# Design review: a helical minibinder for a type II secretion protein E domain

The target is a Lysinibacillus protein containing a bacterial type II secretion system protein E domain, and the sequence used may cover only one domain. Its binding site is a surface of strands and adjoining loops, mixing hydrophobic and charged side chains. The binder, 71 residues long, meets it mainly with helix 1, supported by helix 3.

Target sequence: MQNFETVVEKKCEQLLLKAYHFGASDLLLVPESVRYRIYFRKYDKLLQAGELPNELAERMISFYKFLAALDISERRKPQSGSFQKAMEQDQYAFRVSTLPSVFFKESLIIL

Starting binder: SEEERQRIYARFLEPELVVIRRELEKGGSKKRREILRKIESALEEGISNPSKVEKGMEKAQALMRELEEAQ

Here is the predicted structure of the unmutated complex.
């Protein structure tokens, strides 16, 4: 549990940093029938950036929700919040929104 | 603000549309494909008209529930 939780936190930070270095305006985690898809949006274009097993994606979403002070147990209503994080010497405010998807799992967007 | 919320929801619709189009590529029964095409249309309408973004997503979700209940 502790090692898996540490792995999840590290993956969340790495993904956020990857989106930041890519210059993405949006990081999205979107469920499909058997997995989650990772998207970056840049120049108003949606780019596929990878995929995640459902269990890992759900834990990553929970961690981002925790950082943004959202209700982790509430998965059926839209939520929005924010958190601050230092990115390479600058402090950024990241806005997190969640929305139930057509597959009834949460989609997450970080702006 | 309501405008900000609509813009955020609109940004969700594009990847949802990608997912639905992939589900259509998997094929399936005639009824499944017809419902998926209705979902596709609802998402496309929301993308084209931000004021309809929430209604578009709500319609898509209701159609998906219909598909699951029919199985």

All structures and outcomes here come from computation, and none has been checked by experiment. Each candidate is built on the current lead and compared with it. Replacements always refer to binder residues.

## Along the face of helix 1

For binding to the target, V18I is predicted to be neutral. The binder's valine only grazes target Y39 and L46, while the longer isoleucine rests against L46. That added contact brings no evident benefit, and the starting design remains the current lead.

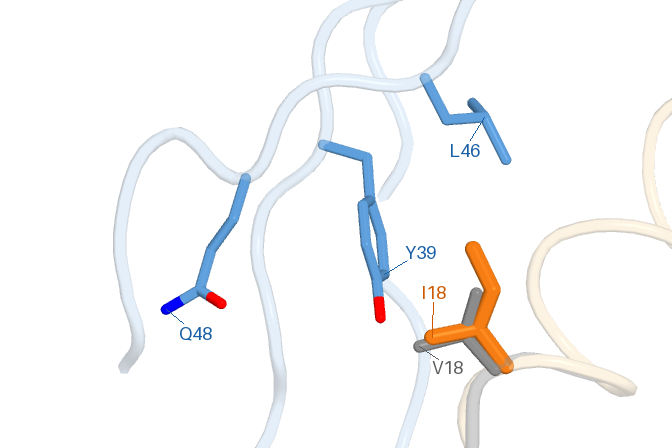
V18I near target Y39, L46 and Q48, with the old side chain in gray, the new one in orange and target residues in blue. Each close-up shows one of several predicted models, with close polar atoms joined by dashes; the text counts only contacts that most of the models share.

The prediction places L13H/K59E level with the current lead. Neither position, on helix 1 and helix 3 respectively, holds a steady target contact before or after, which may be why even a charge reversal passes unnoticed. The pair is not kept.

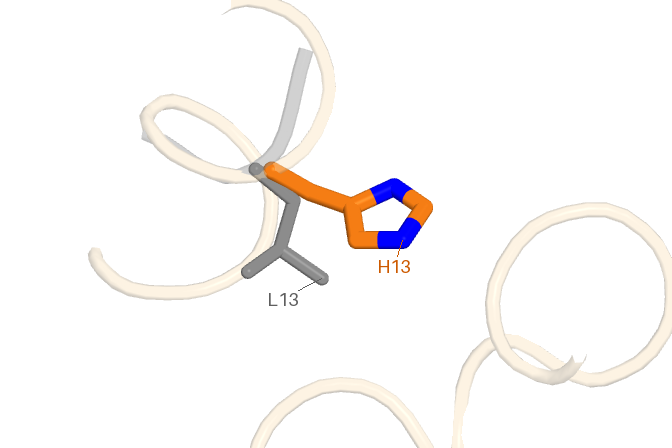
L13H, with no target residue close enough to be drawn.

E14K/P15F renders the binder less sticky in the model and is dropped. In the lead, binder E14 forms a salt bridge with target R41, and P15 lies against target V30, Y39 and L46. The candidate has no reliable pose to inspect. Lysine could repel the arginine and phenylalanine could crowd the surface, but the two effects cannot be separated.

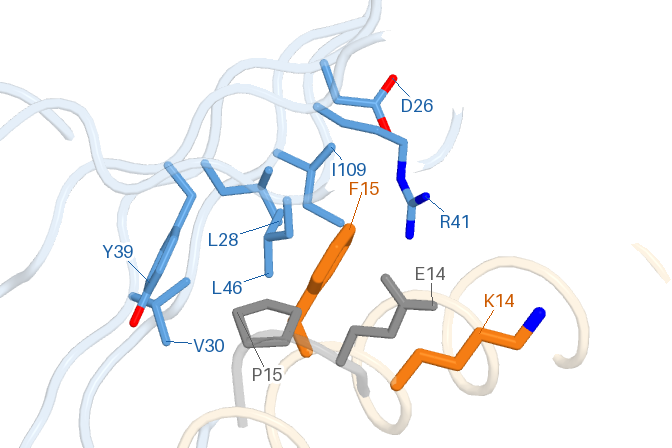
E14K/P15F, with nearby target residues including V30, Y39, R41 and L46.

Relative to the current lead, F12L makes the predicted interaction far stronger. This residue sits mid-helix over the target's strands. Leucine keeps phenylalanine's contacts with target L99, S107, L108 and I109 and gives up S97 and T98. Binder Y9 now reaches target S97 and hydrogen-bonds to S80, although some hydrogen bonds elsewhere disappear. The smaller, flexible side chain probably lets the helix settle more comfortably. F12L is carried forward.

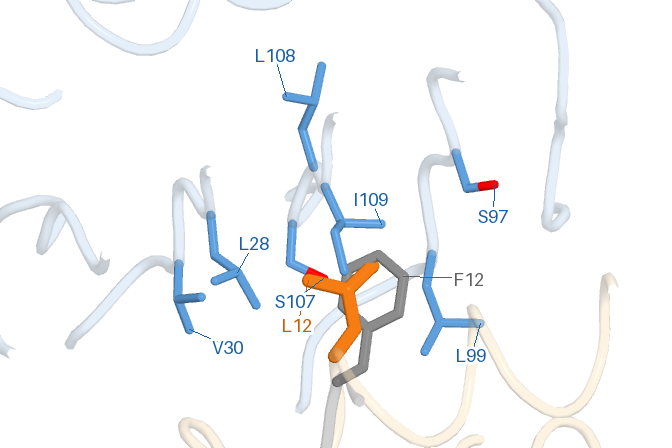
F12L among target L28, V30, S97, L99, S107, L108 and I109.

## The start of helix 1 and the surface around target V102

For E4A/M64I, the predicted outcome is a large loss of affinity. Binder E4 lies against target R95 and forms a salt bridge with it, whereas alanine makes no steady contact. On helix 3, isoleucine retains methionine's contacts with target V102 and F104. The missing charge pair is a plausible cause, though neither replacement is tested alone. Both are dropped.

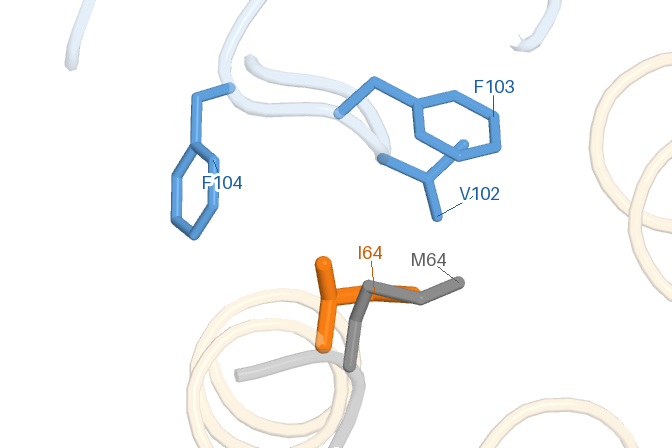
M64I beside target V102, F103 and F104.

The modelled effect of E4L/I20T on binding is a large reduction. Leucine cannot pair with the charge of target R95 and only brushes it, while threonine loses the faint contact that binder I20 has with target V102. This second setback on removing E4 adds to the suspicion that its acid matters, without proving it. The lead stands.

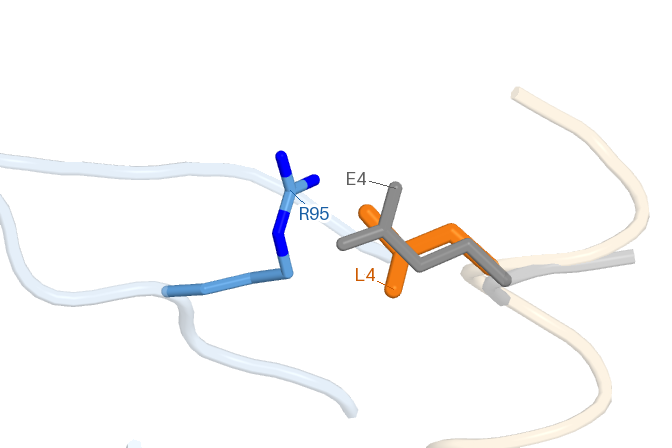
E4L beside target R95.

L13K is predicted to be detrimental to binding. Leucine just reaches target L99, while lysine lies against it and hydrogen-bonds to the backbone of target P100. Meanwhile, binder E16 loses its contact with target V30 and its hydrogen bond to S101. The new bond may come at the expense of the neighbouring arrangement, and L13 stays.

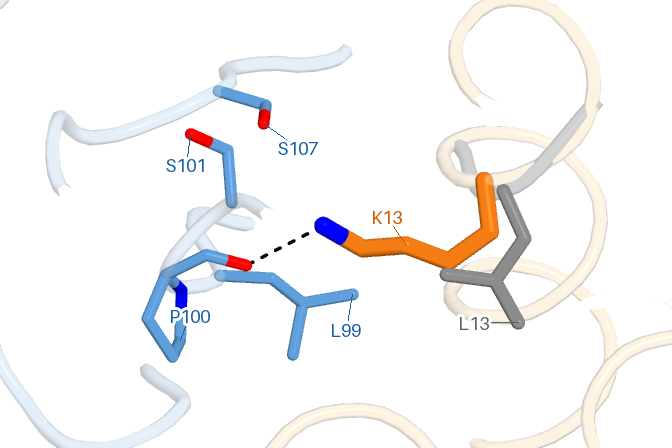
L13K near target L99, P100, S101 and S107.

The model places E16L/I39W far below the current lead. Binder E16 hydrogen-bonds to target S101 and the backbone of V102, which leucine cannot do, and it sits only loosely there. On helix 2, tryptophan turns a marginal contact with target V102 into packing against S101 and V102, while binder M57 loses both. Lost polar bonds, crowding or both could be responsible. Neither replacement is kept.

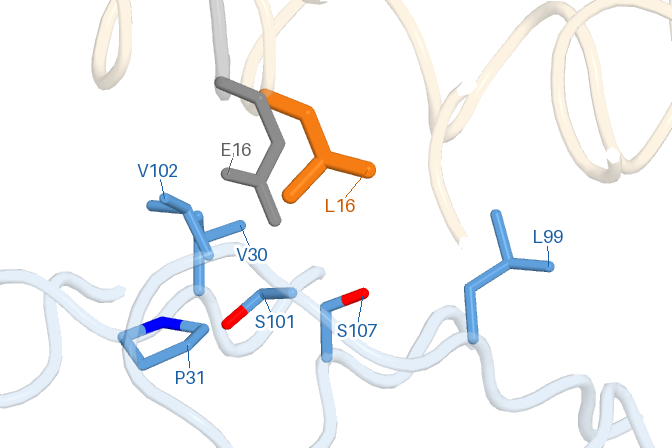
E16L near target V30, L99, S101, V102 and S107.

## The central strands and helix 3

I8A leaves the binder no more or less sticky in the model. Isoleucine rests on target I109 and L111. Alanine scarcely reaches them, and binder R11 picks up a contact with I109, perhaps compensating. Hydrophobic bulk seems dispensable here, but with no gain the lead keeps I8.

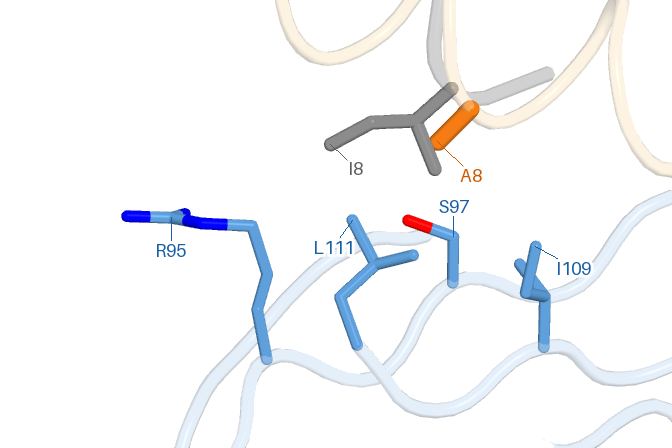
I8A near target R95, S97, I109 and L111.

Relative to the current lead, E14W/Q61Y makes the predicted interaction far weaker. Tryptophan removes the acid that pairs with target R41. Tyrosine replaces a helix 3 glutamine that hydrogen-bonds to the backbone of target S101 and lies against F104. No dependable pose emerges, so lost polar contacts and excess bulk remain conjectures. The pair is discarded.

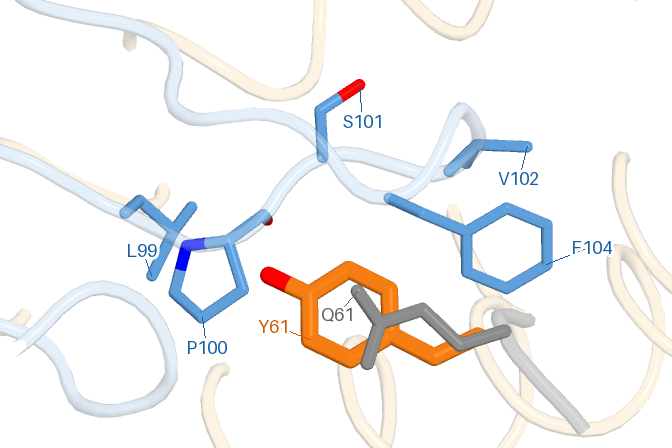
Q61Y laid onto the earlier design's pose, near target P100, S101, V102 and F104.

P15A/I35L brings a predicted gain of affinity. Proline touches target L28, V30, Y39 and L46, while alanine keeps only Y39. Binder position 35, on helix 2, has no steady target contact with either side chain. Elsewhere, binder E16 gains a hydrogen bond to target S107, and E23 meets target F103. Alanine restores a backbone hydrogen-bond donor and may regularize helix 1, though I35L could also contribute through the fold. Both enter the lead.

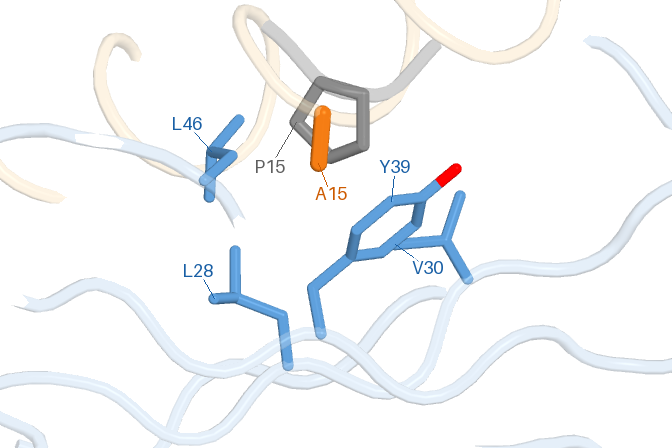
P15A facing target L28, V30, Y39 and L46.

The computed effect of M57N/Q61V on binding is an improvement. On helix 3, methionine's packing across target P100, S101 and V102 gives way to a hydrogen bond from asparagine to the P100 backbone. Valine still touches target S101 but loses glutamine's backbone bond and its contact with F104. Shorter side chains may fit this stretch better, though the contacts alone do not explain the gain. Both are carried forward, with the credit undivided.

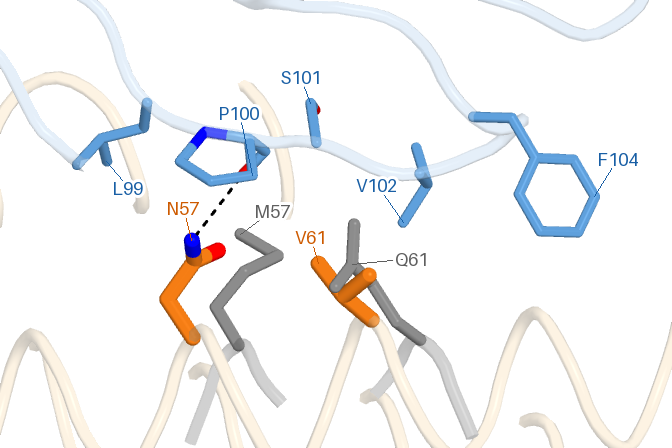
M57N/Q61V beside target L99, P100, S101, V102 and F104.

## Around target D26 and R41

R11H/E68K is expected to be detrimental to binding. Binder R11 forms a salt bridge with target D26, despite lying near the like charge of target R41. Histidine touches and hydrogen-bonds to R41 but loses the bridge. On helix 3, lysine rests on target F104 just as glutamate does. The lost bridge is the more visible change, and the pair is not kept.

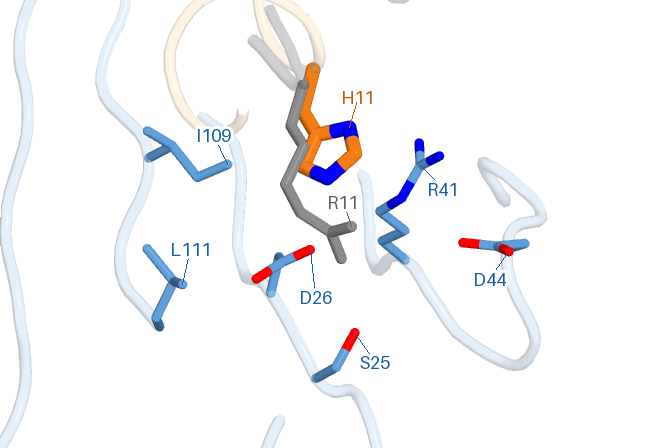
R11H near target S25, D26, R41 and D44.

R11Q also falls below the current lead in the prediction. Glutamine hydrogen-bonds to target R41 and touches I109, but has no charge to offer D26. As a lone replacement, it shows that arginine is preferred here, probably because the salt bridge outweighs repulsion from R41. R11 stays.

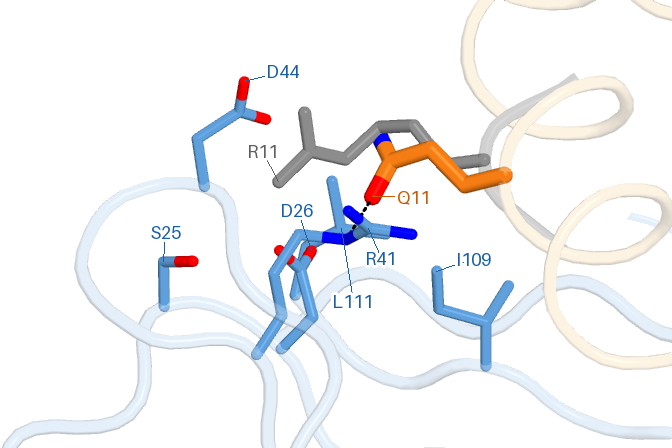
R11Q near target D26, R41, I109 and L111.

## Around target P78 and the flanks of helix 1

Y9F renders the binder neither more nor less sticky in the model. The ring still rests on target P78, S97 and L99, while the hydrogen bond to S80 goes with the hydroxyl. That bond appears to add little. The lead retains tyrosine.

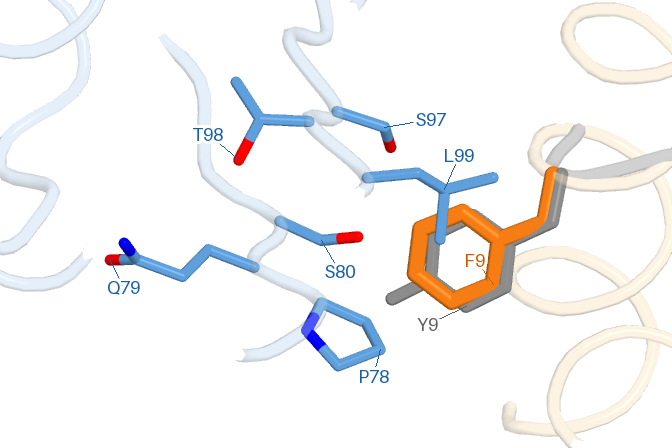
Y9F beside target P78, S80, S97 and L99.

Y9F/L24I makes the predicted interaction neither stronger nor weaker. Phenylalanine again keeps the ring contacts without the bond to target S80, and binder position 24 has no steady target contact as leucine or isoleucine. The lead is unchanged.

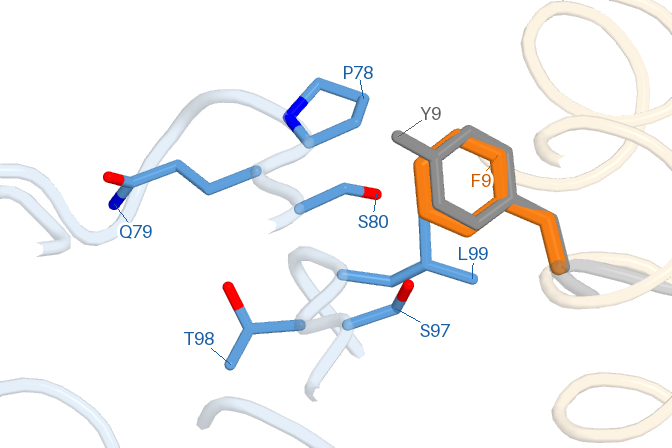
Y9F near target P78, Q79, S80, S97 and L99.

For Y9F/R22E, the predicted outcome is a large loss of affinity. Binder R22 forms a salt bridge with target E32 and hydrogen-bonds to Y39, close to the like-charged R37. Glutamate pairs with R37 instead and loses both original partners, while the ring at position 9 keeps its packing. Since Y9F alone is neutral, R22E is the likely cause, suggesting that these salt bridges are not interchangeable. The candidate is dropped.

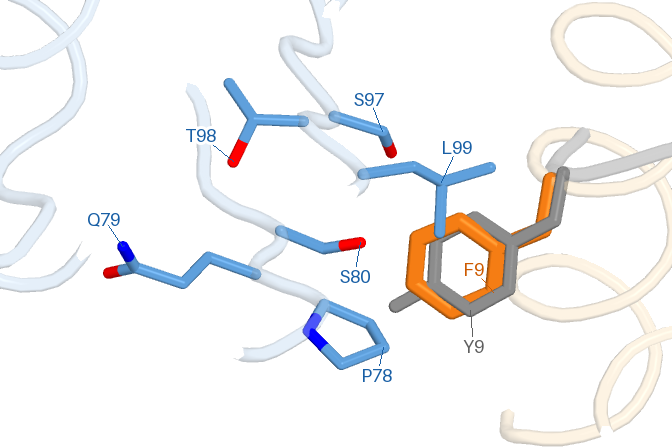
Y9F with target P78, Q79, S97 and L99 nearby.

## Aliphatic side chains over the strands

The modelled effect of I8L on binding is a large reduction. Leucine keeps the contact with target L111 and adds S97, while binder E16 loses its hydrogen bond to target S107. These changes hardly explain so large a drop. Since alanine is tolerated in an earlier lead, an awkward leucine shape seems likelier than a need for bulk. I8 stays.

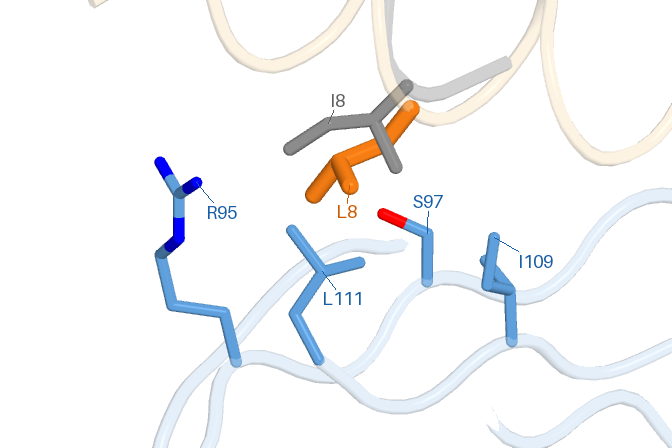
I8L near target R95, S97, I109 and L111.

L12I/N57M is predicted to be detrimental to binding. Isoleucine keeps target L99 and I109 but loses leucine's contacts with L28, S107 and L108, perhaps because it branches nearer the backbone. On helix 3, methionine trades the hydrogen bond to the target P100 backbone for packing on L99 and P100. Either change could be responsible, and neither is kept.

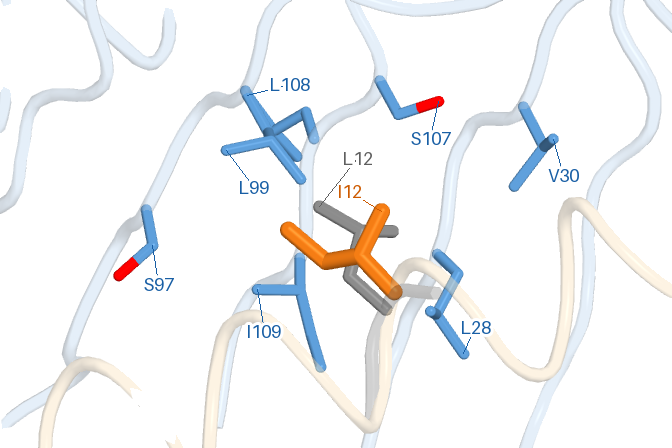
L12I among target L28, L99, S107, L108 and I109.

## What this target wants from a binder

The best design carries F12L, P15A, I35L, M57N and Q61V. It is predicted to bind far better than the start, with a confidently modelled interface.

Final binder: SEEERQRIYARLLEAELVVIRRELEKGGSKKRRELLRKIESALEEGISNPSKVEKGNEKAVALMRELEEAQ

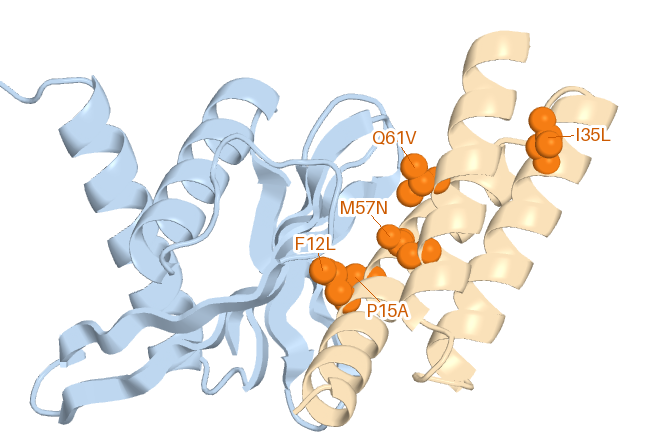
The whole final complex, with the target in pale blue, the binder in pale orange and side chains that differ from the start as orange spheres.

The predictions favor a helix 1 centred on leucine at binder position 12, seated against target L28, L99, S107, L108 and I109. An aromatic ring at position 9 covers target P78, S97 and L99, and its hydroxyl is optional. Position 8 accepts isoleucine or alanine. Alanine at 15 is favored together with leucine at 35, as is the helix 3 pair of asparagine at 57 and valine at 61.

Around this core, the predictions favor keeping binder R11 opposite target D26 and R22 opposite target E32. They also support binder E4 at target R95, E14 at target R41, and E16 at target S101 and S107, although these acids are only ever replaced alongside another residue.

The predictions argue against leucine at binder position 8, lysine at 13, phenylalanine at 12 and giving up the charge pairs. Candidates that introduce large aromatics at 14, 15, 39 or 61 also fare worse, always with a second replacement present. On this surface, a compact fit with well-placed charges appears to count for more than added contact.